Mutating a minibinder against D-ribose pyranase

The target is D-ribose pyranase from Escherichia coli O157:H7.

Target sequence: MKKGTVLNSDISSVISRLGHTDTLVVCDAGLPIPKSTTRIDMALTQGVPSFMQVLGVVTNEMQVEAAIIAEEIKHHNPQLHETLLTHLEQLQKHQGNTIEIRYTTHEQFKQQTAESQAVIRSGECSPYANIILCAGVTF

Starting binder: GPPYANNEGLPPEANRLIEQLMAAMRIAEDRGADDAELSRLTDAYYDFLWTGDIRPFRAVIEDFYQ

Here is the predicted structure of the unmutated complex.
């Protein structure tokens, strides 16, 4: 058993194989995960790990050029939405690029997850806490 | 806005039902449930978080485990 880091081997493996324009999903405890995609279920218990905890680990390891978010988060989960936008703003400054933020309906979001390399489930219990991360390149 | 955030302030029944939802999603996904079946669980959960009305959420969870 490893000690120290939170680095999950399944997450690390998927990130290491991402090509430019591949996508990776971080989701709440309740997002449907399509049969066609790899499910990486990190949910330990209610709220653990949080959406932002998983997102932080993932974005520390990958270059992000765009993010897709369901528009319903704006109305149904405005506090997490603001926290998420702040995180993405800090991330793009760190990366030295611009992260394009795209909004879809929740139904369109679910359809697009079928094309992702993996869907990472957090224990997040607040609604619409989901993001599709579009892989970029480093210079 | 929604009456609950990040499990804070949830009544004990809601905490139990959310744990049951988390297990139900895994069970349904493992047995190959389609998007419509999975969305029924998710929608009841999101609706509960938004409205605070536990009764429809309870009913969907109880139906799943019946």
């Amino acid at each position: 058993m490893k000690k120290g880091t939170v680095l999950n081997s399944d997450i690390s493996s998927v990130i290491s194989r991402l090509g430019h324009t591949d996508t990776l999903v971080v989701c709440d405890a309740g997002l449907p995960i399509p049969k066609s995609t790899t499910r990486i279920d990190m949910a330990l218990t209610q709220g653990v790990p949080s959406f932002m905890q998983v997102l932080g680990v993932v974005t520390n390891e990958m270059q992000v050029e765009a993010a897709i978010i369901a528009e319903e988060i704006k109305h149904h989960n405005p506090q997490l939405h603001e926290t998420l936008l702040t995180h993405l703003e800090q991330l793009q400054k760190h990366q030295g690029n611009t992260i394009e933020i795209r909004y879809t309906t929740h139904e369109q979001f679910k359809q697009q997850t079928a094309e992702s390399q993996a869907v990472i489930r957090s224990g997040e219990c607040s609604p619409y806490a989901n993001i599709i991360l579009c892989a970029g390149v480093t210079f | 806005g929604p009456p609950y955030a990040n499990n804070e302030g949830l009544p004990p029944e809601a905490n139990r039902l959310i744990e049951q939802l988390m297990a139900a999603m895994r069970i349904a996904e493992d047995r190959g449930a389609d998007d419509a079946e999975l969305s029924r669980l998710t929608d009841a959960y999101y609706d509960f978080l938004w409205t605070g009305d536990i009764r429809p959420f309870r009913a969907v969870i109880e139906d799943f485990y019946q």

Every structure and binding effect described here is computed rather than measured.

1. Where does P2E/I18M/E19Y belong: stronger binder, weaker binder or no change? It is predicted to be weaker, so the starting binder remains the working design. The binder's loop residue E2 gains a hydrogen bond to target H75. On helix 1, Y19 still rests against target Q46, but M18 leaves it for target C125 and binder N15 loses its bond to it. A looser hold on Q46 may explain the decline.

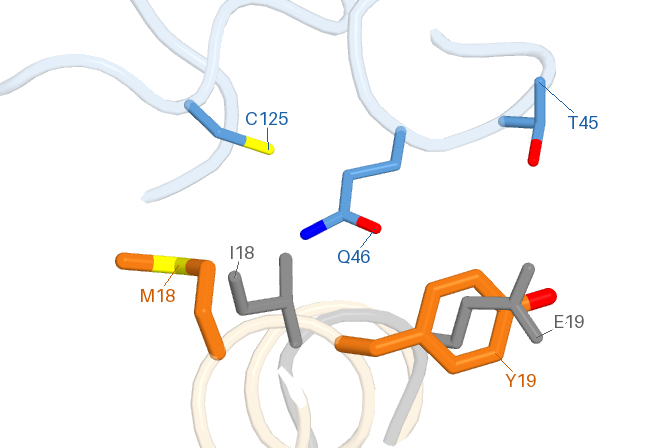
I18M and E19Y near target T45, Q46 and C125, with old side chains gray, new ones orange and target residues blue. In every panel, a dashed line is a polar contact in that particular model; the discussion ignores those that don't recur across predictions.

2. Is M22Y/R26D a stronger or weaker binder than the working design? Far weaker by prediction, with no reliable bound structure. On helix 1, M22 normally touches target A29, T45 and Q46, and R26 forms a salt bridge with target D41. Tyrosine may crowd the first site, and aspartate may repel D41.

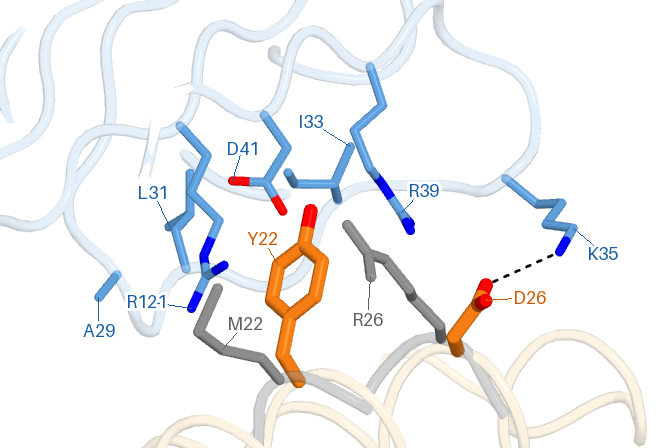
M22Y and R26D with target A29, R39, D41 and R121, the old binder overlaid on the new pose.

3. Imagine the working design with only D35E/T42V changed. How would its affinity compare? Predicted affinity is much lower, and the binder's placement is uncertain. On helix 2, D35 has no stable contact, whereas T42 hydrogen-bonds to the backbone of target G30. Valine can neither make that bond nor reach farther for other partners, a plausible but unisolated cause.

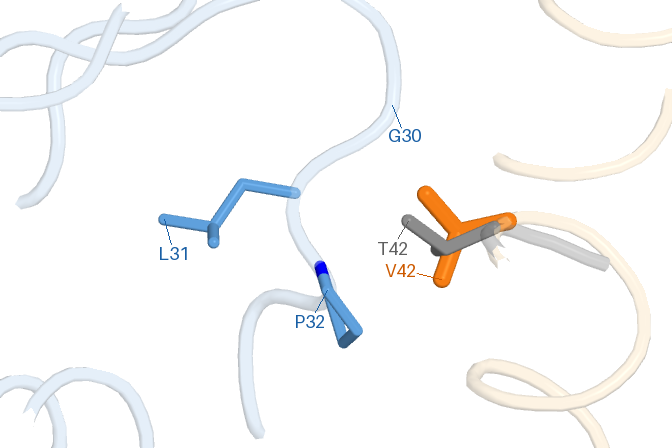
T42V beside target G30, L31 and P32.

4. Would you class R26N/G32E/Y46F as stronger, weaker or unchanged? Modelled binding is far weaker, without a dependable pose. Binder R26 gives up the charge that pairs with target D41, and Y46, on helix 2, the hydroxyl suited to bonding target D28 and N130. Replacing loop residue G32 may also disturb its backbone bond to target K35.

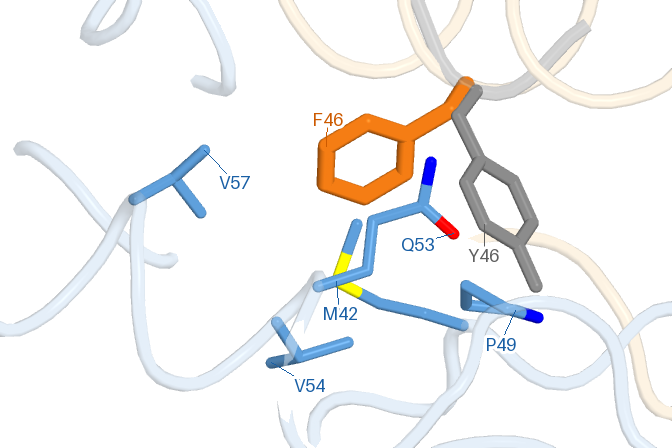
Y46F with target M42, P49 and V54, the old binder overlaid on the new pose.

5. Does P2I/N6R/Y46F bind more or less strongly than the working design? Much less strongly, the prediction says, again without a trustworthy pose. The binder's loop residues P2 and N6 only graze the target, so suspicion falls on the missing Y46 hydroxyl, shared with the previous variant.

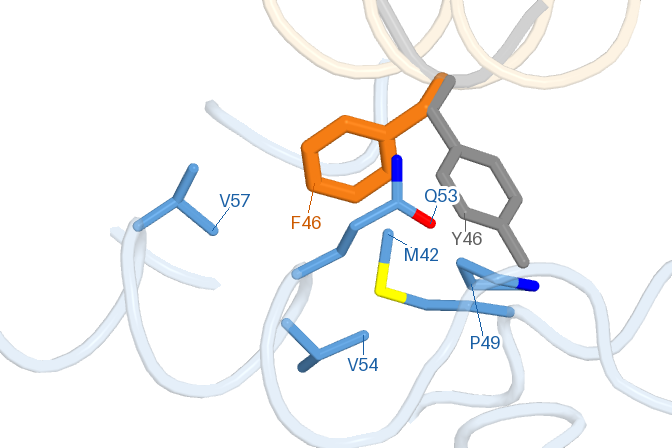
Y46F with target P49, Q53 and V57, the old binder superimposed on the new pose.

6. Suppose E19H is the only mutation. What happens to affinity? Computed affinity is roughly unchanged, and E19 stays. Both side chains lie against target Q46 from helix 1, suggesting that this contact needs no negative charge.

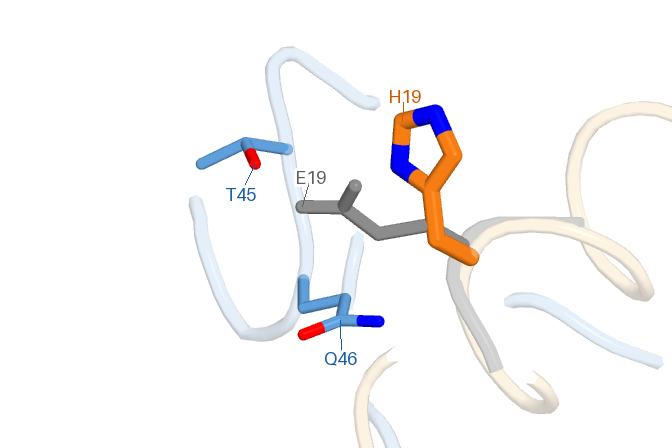
E19H beside target T45 and Q46.

7. Which bin fits T42Q: stronger, weaker or no change? Predicted binding is stronger, and Q42 joins the working design. This helix 2 position trades its bond to the backbone of target G30 for hydrogen bonds to target H106 and K110, while still touching P32. Glutamine's longer reach probably accounts for the gain.

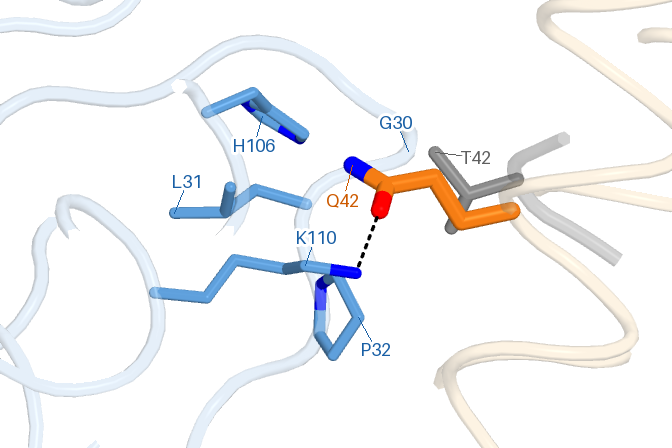
T42Q among target G30, P32, H106 and K110.

8. Is N7L/E29Y/Y46S stronger or weaker than the new working design? It is predicted to be far weaker and cannot be placed reliably. Binder N7 makes little contact, but E29, on helix 1, forms salt bridges with target R39 and R121, and Y46 nestles against target D28, H106, P127 and Y128. Losing either that charge or that ring could be costly.

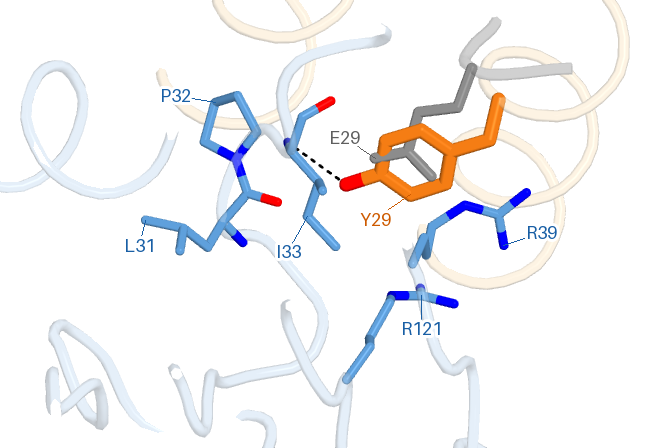
E29Y near target I33, R39 and R121.

9. Picture a binder differing only by M25I/Y45F. How does its affinity compare? Predicted affinity is much higher, and both mutations are kept. On helix 2, F45 gives up tyrosine's bond to the backbone of target C125 but adds A29 to its packing against G30 and C125. That patch may prefer a nonpolar ring. On helix 1, I25 loses methionine's contact with target P32. Neither mutation is tested alone.

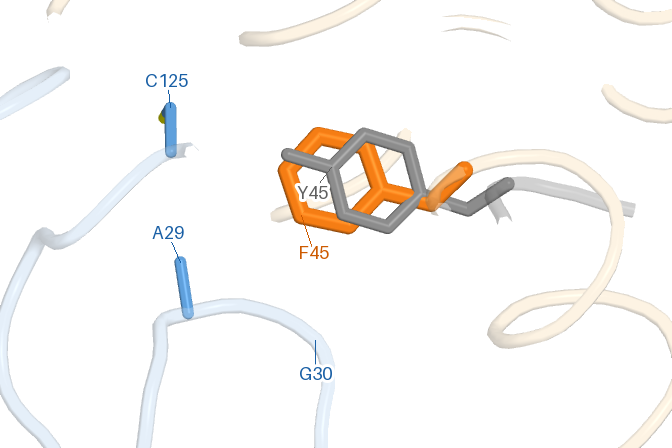
Y45F beside target A29, G30 and C125.

10. How would you sort Y4W/N7L/S39N: stronger, weaker or no change? No change is predicted, and none is adopted. In the binder's opening loop, W4 finds target N77, S126 and P127, while L7 shifts from target Q46 to C125. On helix 2, N39 preserves the bond to target K110. Packing lost at target H75 and H106 may offset the additions.

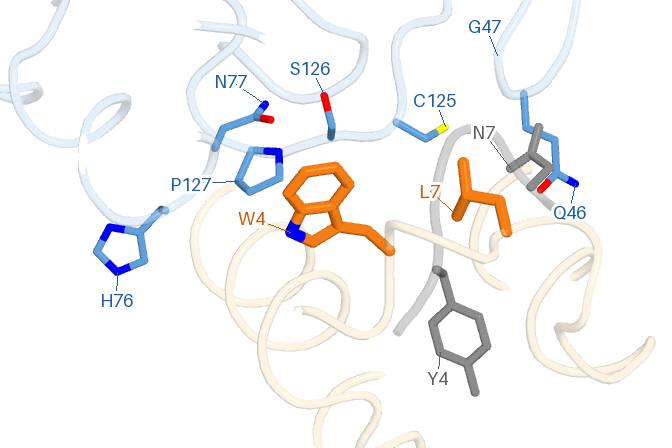
Y4W and N7L near target Q46, N77, C125 and P127.

11. Is the L49I variant a stronger or weaker binder? Far weaker in the model, so leucine stays. From helix 2, L49 covers target C125, S126 and P127, whereas isoleucine touches only P127. Branching closer to the backbone apparently fits this loop poorly.

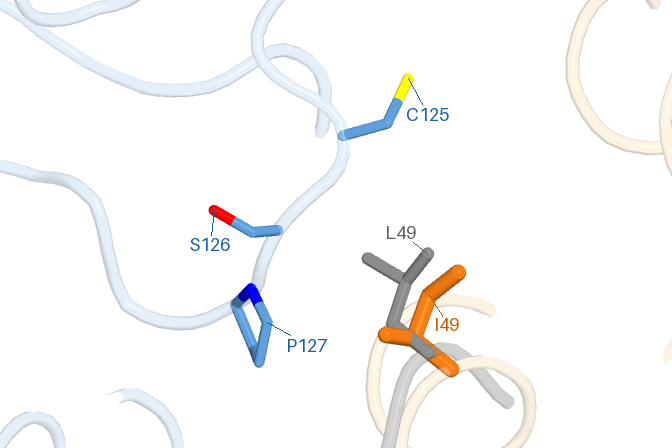
L49I beside target C125, S126 and P127.

12. Imagine adding only N7E/Q42L/W50Y. Where would affinity fall? It is expected to be comparable, and the working design stands. Binder E7 loses target Q46, and Y50, on helix 2, keeps target H76 but not H75. L42 replaces glutamine's hydrogen bonds with packing across target G30, L31, P32 and H106, hinting that reach matters here even without polarity.

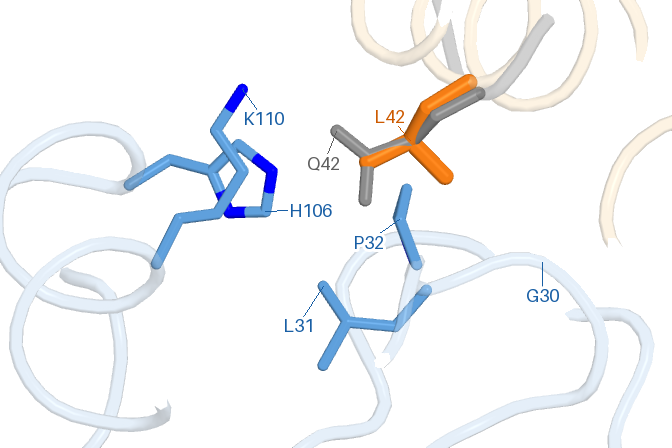
Q42L among target G30, L31, P32 and H106.

13. Does N7R/Q42E/W50Y count as stronger, weaker or unchanged? Slightly stronger by prediction, and all three carry forward. Binder E42 keeps the bond to target H106 and forms a salt bridge with K110. Y50 hydrogen-bonds to target H75, while R7 has no lasting partner. The charge pairing may help, though its share is not isolated.

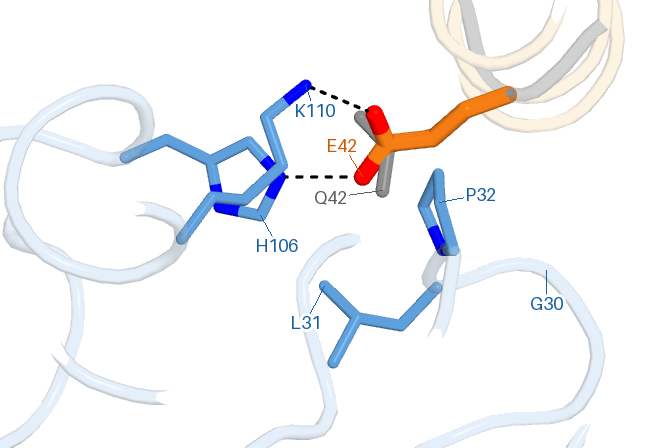
Q42E near target P32, H106 and K110.

14. Is I25M/E42Q stronger or weaker than the working design? Neither: predicted binding is about level, and I25 and E42 stay. Binder M25 settles against target G30 and P32, while Q42 loses the salt bridge to target K110. The effects may cancel or both be small, which points tentatively to F45 as the source of the gain in variant 9.

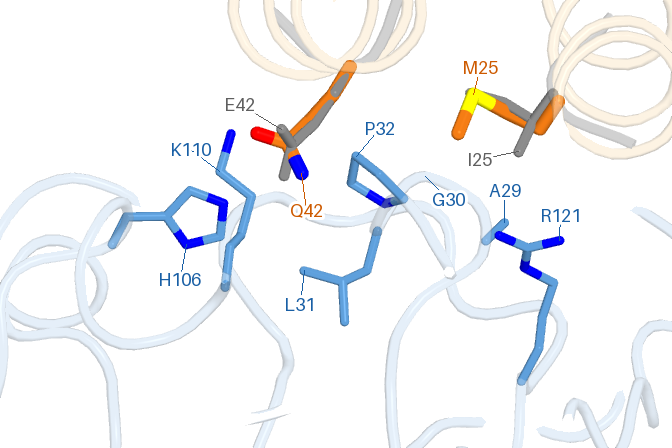
E42Q and I25M near target G30, P32, H106 and K110.

15. If only I18V/D30W/Y50H is introduced, how does affinity compare? Modelled affinity is similar, so nothing is kept. On helix 1, V18 still touches target Q46, but W30 loses aspartate's salt bridge to target R39. Binder H50 retains target H76 without bonding to H75. Both lost interactions seem dispensable.

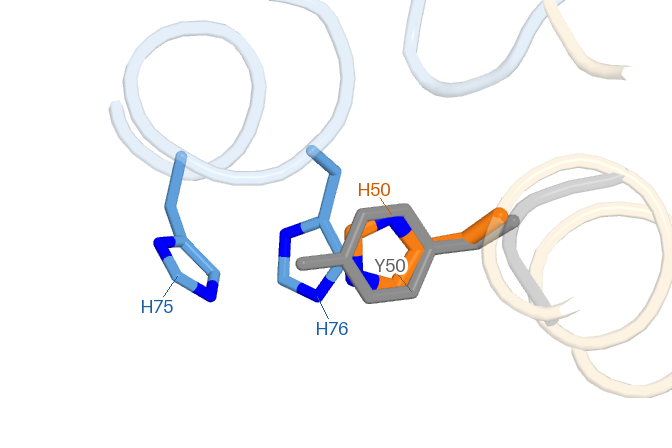
Y50H beside target H75 and H76.

16. Where does N15H go: stronger, weaker or no change? The prediction is no change, and N15 remains. On helix 1, histidine adds packing and another hydrogen bond to target Q46. Binder R26 loses its bond to the backbone of target A43, but the contacts do not clearly explain the tie.

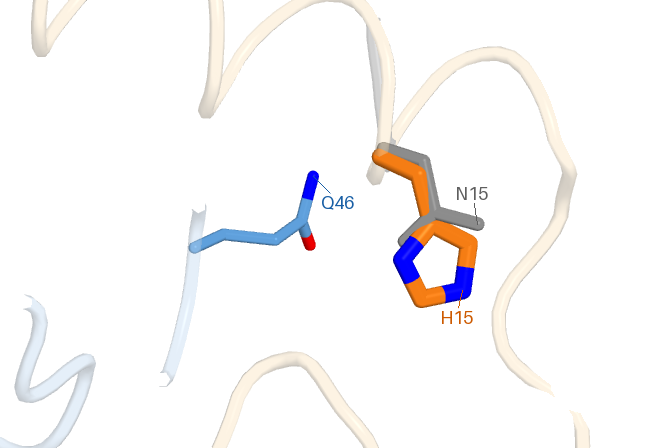
N15H beside target Q46.

17. Is E29Q/L38K/Y50S a stronger or weaker binder? Neither: it is computed to be on par, and is not adopted. Binder Q29 loses the salt bridges to target R39 and R121 but keeps its bond to the backbone of target I33, which K38, on helix 2, now bonds too. S50 merely brushes the target. Charge at position 29 appears optional in this combination.

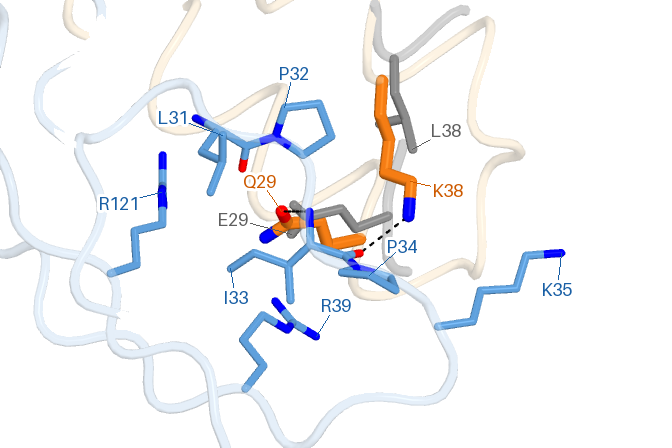
E29Q and L38K near target P32, I33, R39 and R121.

The best design carries N7R, M25I, T42E, Y45F and W50Y, and is predicted to bind far more strongly than the starting binder, with a confidently modelled interface.

Final sequence: GPPYANREGLPPEANRLIEQLMAAIRIAEDRGADDAELSRLEDAFYDFLYTGDIRPFRAVIEDFYQ

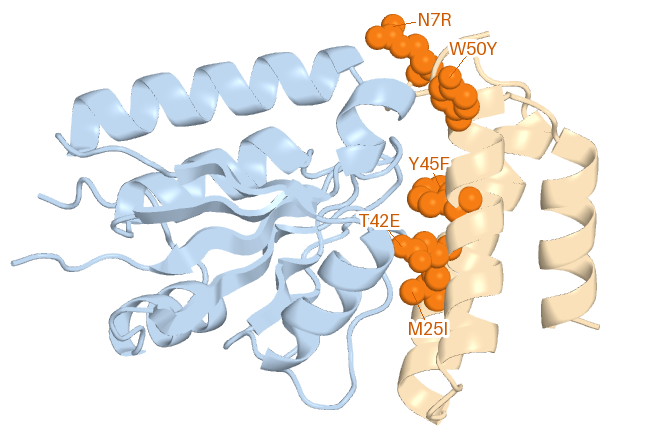
The final complex, with the target pale blue, the binder pale orange and side chains that differ from the start as orange spheres.

On the binder's helix 2, the predictions favor phenylalanine at 45 against target A29, G30 and C125, tyrosine at 46 bonding to target D28 and N130, and leucine at 49 across target C125 to P127. Position 42 does best with a side chain long enough to reach target H106, glutamate perhaps having a small edge through K110. On helix 1, they favor keeping I18 and M22 against target Q46, R26 paired with target D41, and glutamate or glutamine at 29 bonding to the backbone of target I33. Binder positions 7, 30 and 50 appear tolerant.

The clearest mutation to avoid is L49I. Every variant replacing binder M22, R26 or Y46 is also predicted to bind far more weakly, as are those carrying T42V or E29Y, although each of these mutations comes with others that may share the blame.